Engineer: The target is the bleomycin resistance protein from Bacteroidota.

Target sequence: MKIEKTIPLLRIFDVNKAREFYIDWLGFQEDWVHQFEENTPYYIQISRGELTFHLTEHYGDCTPGGKVFIDCSDLESFFNELQTRPYKYYRPSIEEAFWAASIMSLTDPFGNRLLFNEYKKA

Starting minibinder: RIIGVIDNGTGLRYEVEYDDDEGLFYLFIIDEYDDEIGYIPLFNYTVDEALRLERQYAEYYRQVLEALQ

Predicted structure:
Amino acid sequence: MKIEKTIPLLRIFDVNKAREFYIDWLGFQEDWVHQFEENTPYYIQISRGELTFHLTEHYGDCTPGGKVFIDCSDLESFFNELQTRPYKYYRPSIEEAFWAASIMSLTDPFGNRLLFNEYKKA
Amino acid sequence: RIIGVIDNGTGLRYEVEYDDDEGLFYLFIIDEYDDEIGYIPLFNYTVDEALRLERQYAEYYRQVLEALQ
């Protein structure tokens, strides 16, 4: 068996709120949207670079409030990018973690959490 | 201040609160021991949207627990 890609599923409750957070603010691309019929749950693939998520309104797919630990580089550049776009009153910060990393923790509108982690050089 | 409370007998209680100092709603998840086990800052929510999310959250876990019976 060879792993090709890992895609976390995140539970959402409102597509418009999800788009504001992930697409409009965090700069994810909406790759495709699936819905069996009008007014049924949405299932959406989003991506930014190597990071891909599925956002789901289907209650059986996953629990809400999951957390994704995301190893990255150039975290300050991403932080500065987020400052150029408003996400009403959200004030993210870069903090220093005890495991020798700079981190930025974000909570989406549904309680899903993203921890962007950049290990420091020794 | 508390805006809405849901206790649907699952062992969890949900509370929507408005934080006047920060100017935003929170959804708190509280266990049967009265301990806050989670919270969600609700940026860009109206009061109606926050109360709707509270109902959706509470209903989700109620349905999951019934399915496990």

All structures and binding outcomes here are computed rather than measured.

Is binding impaired by the binder substitutions Pro41Leu and Asn44Tyr?

Analyst: Yes, predicted binding is severely impaired, so the starting design remains the parent, the best so far. Binder Pro41, on strand 4, rests against target Thr107, while loop residue Asn44 touches target Lys88 and makes a backbone hydrogen bond to target Lys17. The variant has no reliable pose, and either substitution could be responsible.

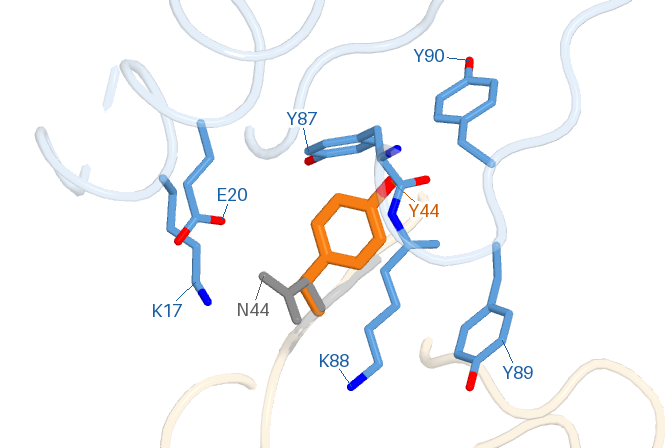
Asn44Tyr overlaid on the parent's pose, with the old side chain gray, the new one orange, and target residues including Lys17 and Lys88 blue. Each close-up shows one of several predicted models, with close polar atoms joined by dashes; only those that persist from model to model count as bonds in the text.

Engineer: Does Asn44Tyr alone leave affinity intact?

Analyst: No, predicted affinity drops sharply, again without a dependable pose. A bulky ring probably cannot fit where asparagine meets the two target lysines. The effect of Pro41Leu remains unknown.

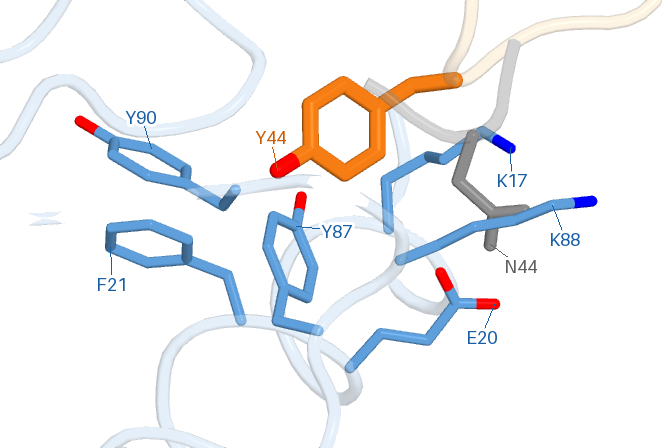
Asn44Tyr overlaid on the parent's pose, near target Lys17, Glu20 and Lys88.

Engineer: How does Leu42Val with Tyr60Ala fare against the parent?

Analyst: It is predicted to fare far worse and cannot be placed with confidence. Binder loop residue Leu42 only grazes target Pro109. Tyr60, on the binder's helix, lies against target Tyr59, Thr63 and Pro64 and hydrogen-bonds to the backbone of target Cys62. Losing its ring and hydroxyl is a plausible cause, though Leu42Val may contribute.

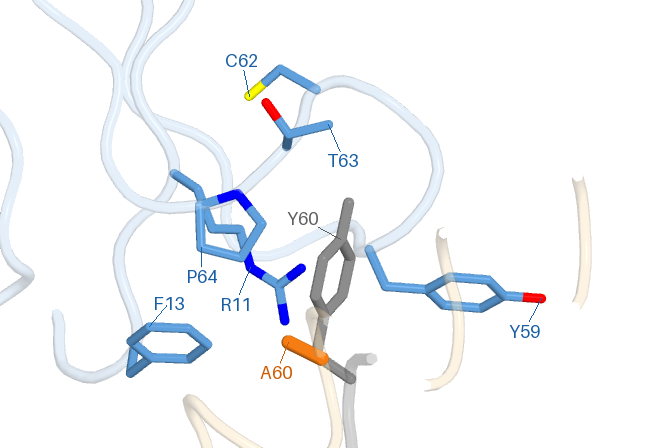
Tyr60Ala beside target Tyr59, Cys62, Thr63 and Pro64.

Engineer: Is Leu53Ser with Tyr57His favourable for binding?

Analyst: No, the prediction is strongly unfavourable, with no clear pose. Both original helix residues cover target Phe13, and Tyr57 also reaches target Pro64. Smaller, more polar side chains probably shield this hydrophobic patch poorly.

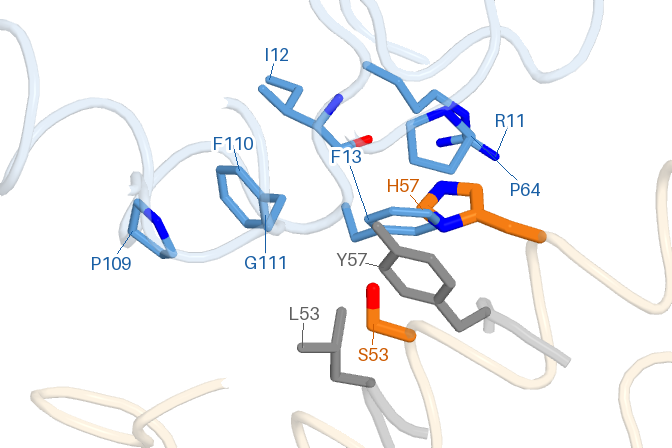
Leu53Ser and Tyr57His overlaid on the parent's pose, near target Phe13 and Pro64.

Engineer: For Asn44Asp with Gln56Met, which way does binding move?

Analyst: Downward: predicted binding deteriorates. Binder Asp44 loses the backbone hydrogen bond and only brushes target Lys17 and Lys88, despite its complementary charge. On the helix, Met56 contacts target Phe13 as glutamine does, and Tyr61 gains contact with target Thr63. The loosened loop may explain the decline, but the substitutions are not separated.

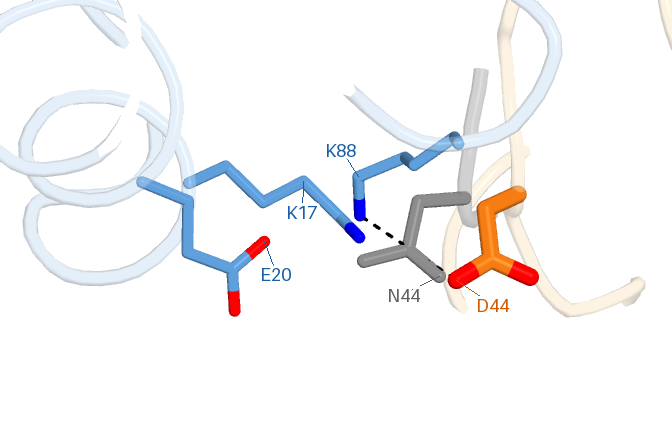
Asn44Asp with target Lys17, Glu20 and Lys88.

Engineer: Is binding impaired by Tyr45Trp with Tyr61Met?

Analyst: Yes, modelled binding is impaired, and the pose is uncertain. Binder loop residue Tyr45 sits against target Lys17 and Pro109 and hydrogen-bonds to that proline's backbone, while helix residue Tyr61 meets target Pro64. Tryptophan is larger and lacks the hydroxyl, which may disturb the loop, although losing the ring at 61 could also matter.

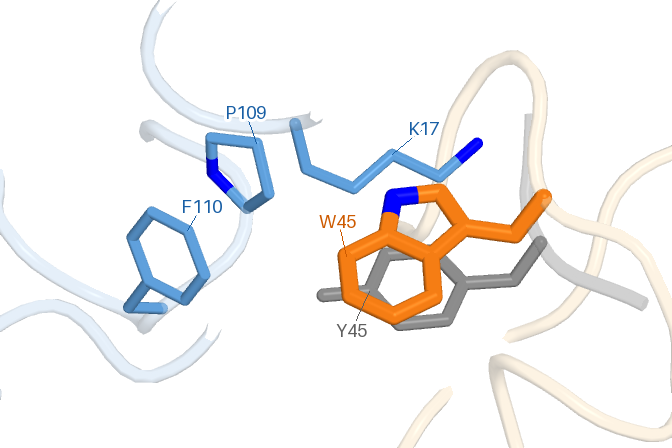
Tyr45Trp beside target Lys17, Pro109 and Phe110.

Engineer: Does Tyr57Leu leave affinity intact?

Analyst: Yes, predicted affinity is about the same. Leucine keeps the helix's contacts with target Phe13 and Pro64, and binder Gln63 gains a hydrogen bond to target Tyr59. Hydrophobic bulk seems sufficient at 57 without an aromatic ring. With no clear gain, the parent keeps tyrosine.

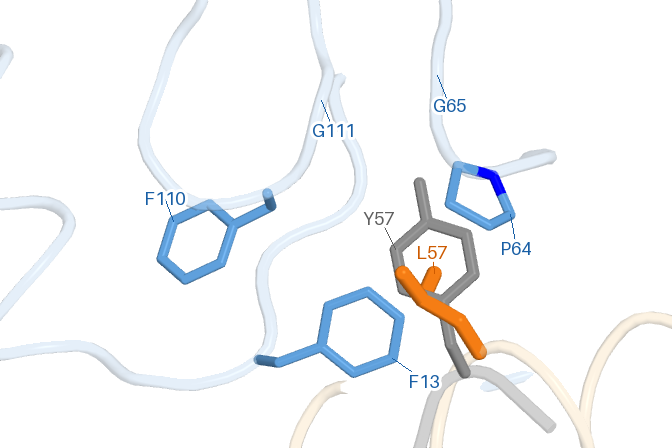
Tyr57Leu near target Phe13, Pro64 and Phe110.

Engineer: How does the Leu42His variant fare?

Analyst: Far worse in the prediction, with no trustworthy pose. Leucine's marginal contact with target Pro109 does not explain that. It may instead support the binder's own loop in a way polar histidine cannot.

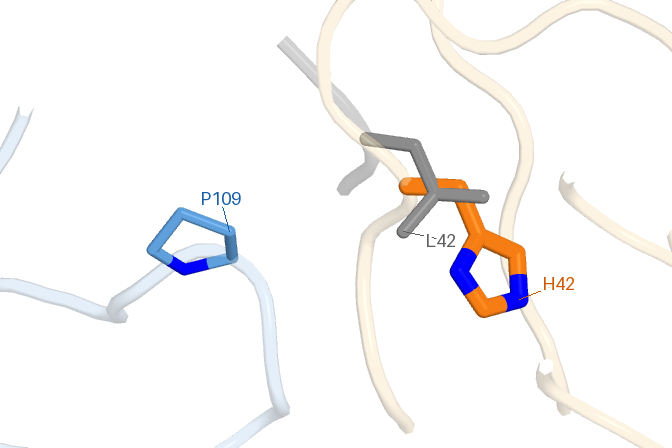
Leu42His beside target Pro109.

Engineer: Is Phe43Glu with Leu53His a favourable change?

Analyst: No, it is computed to be highly unfavourable, and the pose is unresolved. Binder loop residue Phe43 nestles against target Tyr87, Tyr89 and Tyr90, while Leu53 covers target Phe13. Charged or polar replacements probably suit these aromatic surfaces poorly, though neither can be blamed alone.

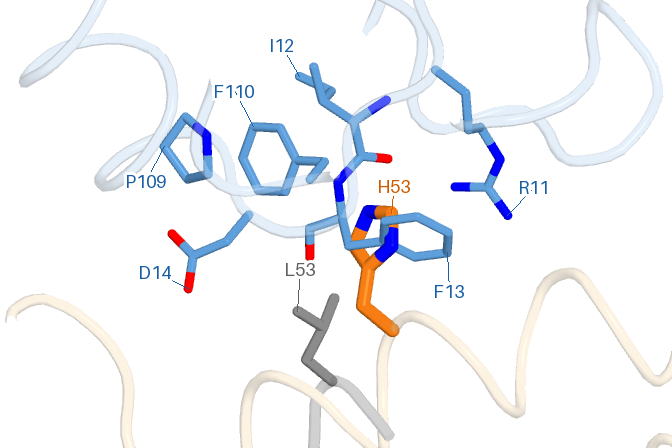
Leu53His overlaid on the parent's pose, near target Phe13 and Phe110.

Engineer: In which direction do Gly38Met and Tyr39Glu together shift binding?

Analyst: Upward: predicted binding improves, and this variant becomes the parent. Both positions lie on binder strand 4 and start without a lasting target contact. Met38 now reaches target Gly65, Glu39 still makes none, and binder Tyr61 loses contact with target Pro64. Methionine's added packing may help, but so might the change at 39.

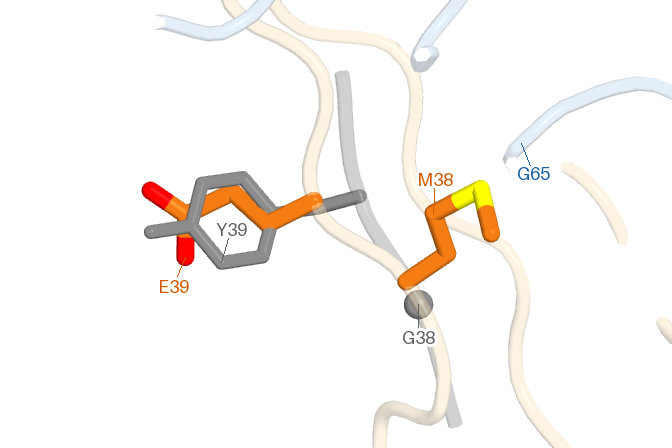
Gly38Met and Tyr39Glu with target Gly65.

Engineer: Is binding impaired by Tyr45Asp in this new parent?

Analyst: Yes, heavily, according to the prediction, and no convincing pose emerges. Aspartate could attract target Lys17, but it probably cannot replace the ring's packing or donate a hydrogen bond to the backbone of target Pro109.

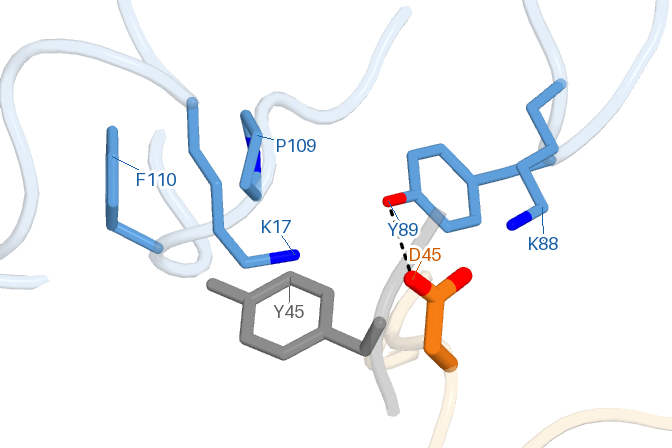
Tyr45Asp near target Lys17, Lys88 and Pro109.

Engineer: Does Tyr45Leu leave affinity intact?

Analyst: No, predicted affinity falls steeply, and the placement is again unreliable. Hydrophobicity alone appears insufficient here. Alongside the aspartate and tryptophan variants, this suggests the site needs tyrosine's shape, its hydroxyl, or both.

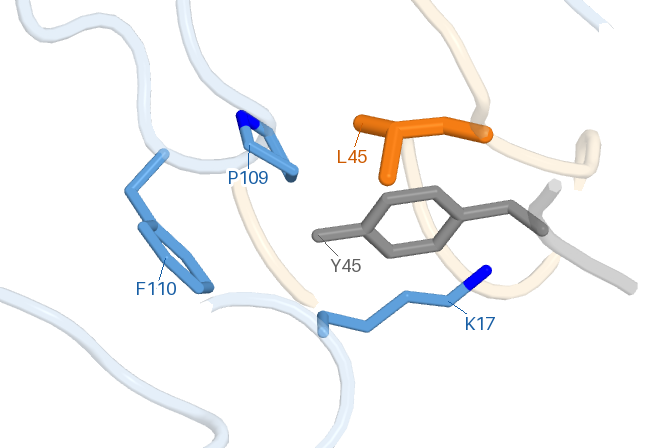
Tyr45Leu beside target Lys17, Pro109 and Phe110.

Engineer: How does Ile40Tyr with Gln63Phe compare with the parent?

Analyst: It is expected to fare far worse. Binder Ile40, on strand 4, fits against target Phe110 and Gly111, whereas tyrosine retains only Gly111. Binder Met38 also loses target Gly65, although Glu49 gains packing against target Lys17. Helix position 63 contacts target Tyr59 with either side chain. The lost contacts suggest a poor fit on the strand, without clearing Gln63Phe.

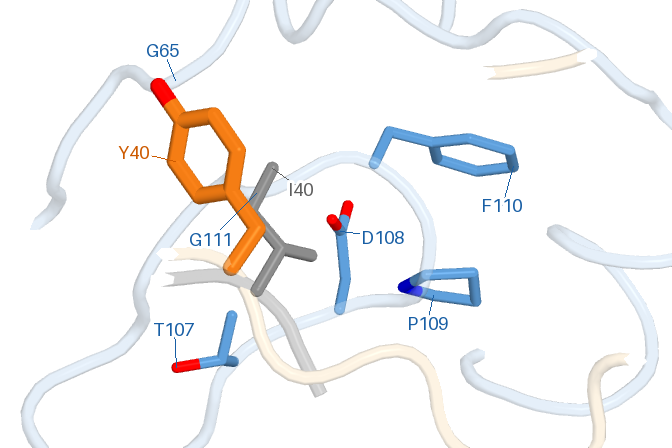
Ile40Tyr near target Gly65, Phe110 and Gly111.

Engineer: Is Asn44Tyr with Gln56Lys favourable?

Analyst: No, it is very unfavourable for predicted binding and gives no reliable pose. Lysine brings a charge to the helix position touching target Phe13, but its effect is unclear, because Asn44Tyr alone is already so damaging in the starting design.

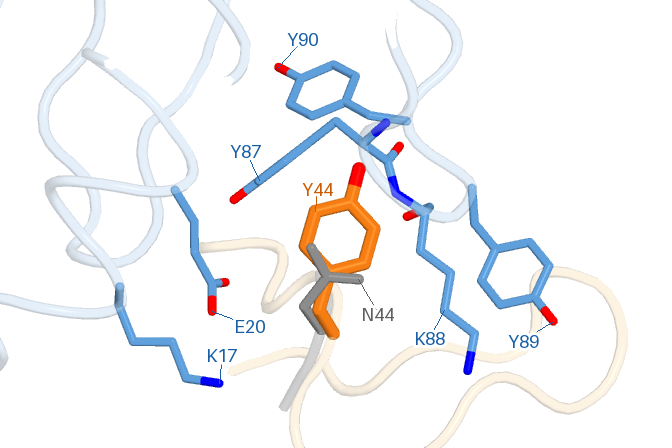
Asn44Tyr overlaid on the parent's pose, near target Lys17, Tyr87 and Lys88.

Engineer: For Tyr14Phe, what is the direction of any change?

Analyst: Upward: computed binding improves, and the substitution is carried forward. Binder position 14, on strand 2, has no persistent target contact before or after, so contacts do not explain the gain. Removing the hydroxyl might suit the binder's internal packing.

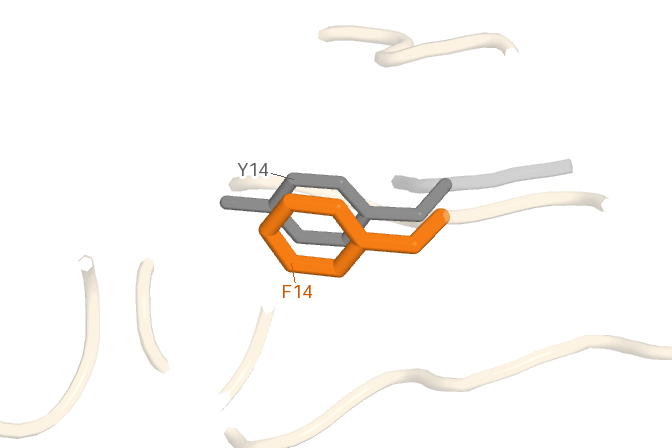
Tyr14Phe, with no target residue close enough to be drawn.

Engineer: Is binding impaired by Val64Leu with Ala67Asp?

Analyst: Not at all; predicted binding is enhanced, and both are kept. In the parent, these helix positions only skim target Tyr59. Binder Leu64 now makes a backbone hydrogen bond to it, and Asp67, a good acceptor, hydrogen-bonds to it too. Together they may anchor the end of the helix, though their separate shares are unknown.

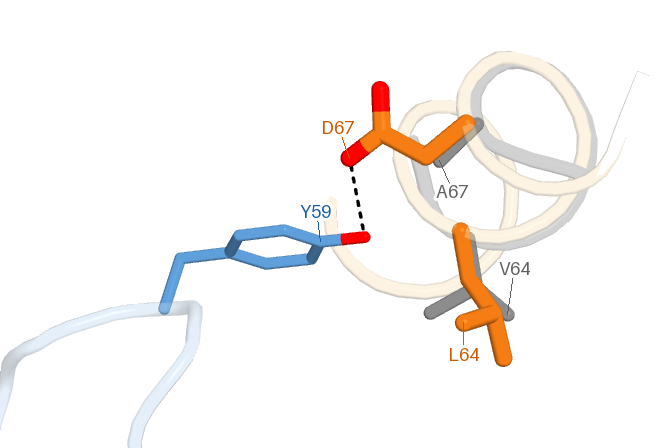
Val64Leu and Ala67Asp beside target Tyr59.

Engineer: Which design is best overall?

Analyst: The one carrying Tyr14Phe, Gly38Met, Tyr39Glu, Val64Leu and Ala67Asp. It is predicted to bind far better than the start, with a confidently modelled interface.

Final sequence: RIIGVIDNGTGLRFEVEYDDDEGLFYLFIIDEYDDEIMEIPLFNYTVDEALRLERQYAEYYRQLLEDLQ

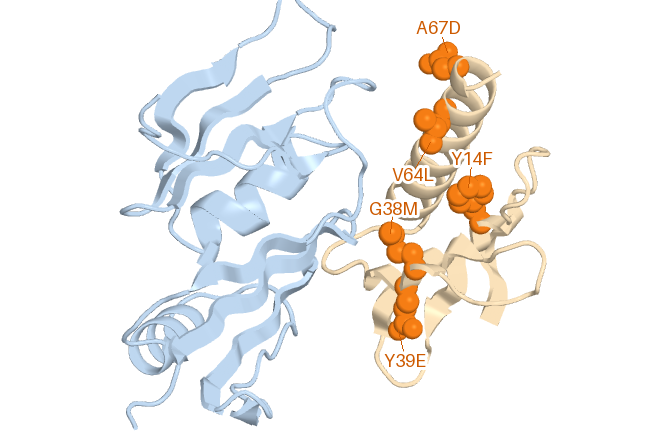
The final complex, with the target pale blue, the binder pale orange, and side chains that differ from the start as orange spheres.

Engineer: What does this target want from a binder?

Analyst: The predictions favour hydrophobic packing bordered by well-placed polar groups. On the binder's strand and loop, that means branched Ile40 against target Phe110 and Gly111, Pro41 against target Thr107, and aromatic Phe43 against the target's tyrosine cluster. Compact, neutral Asn44 and the phenol of Tyr45 meet target Lys17. Single substitutions support keeping those two, as well as Leu42.

On the helix, the favoured design covers target Phe13 and Pro64 with Leu53, Gln56, Tyr57 and Tyr60, and leucine appears tolerable at 57. Binder Glu49 and Arg52 form salt bridges with target Lys17 and Asp14, though neither is varied. The predicted gains come at or beyond the edges of the interface: Met38 with Glu39, Leu64 with Asp67, and Phe14.

The predictions argue against histidine at binder position 42, tyrosine at 44, and replacing Tyr45. On evidence from paired substitutions only, they also disfavour a large ring at 40, polar residues at 43 or 53, and removing the ring at 60.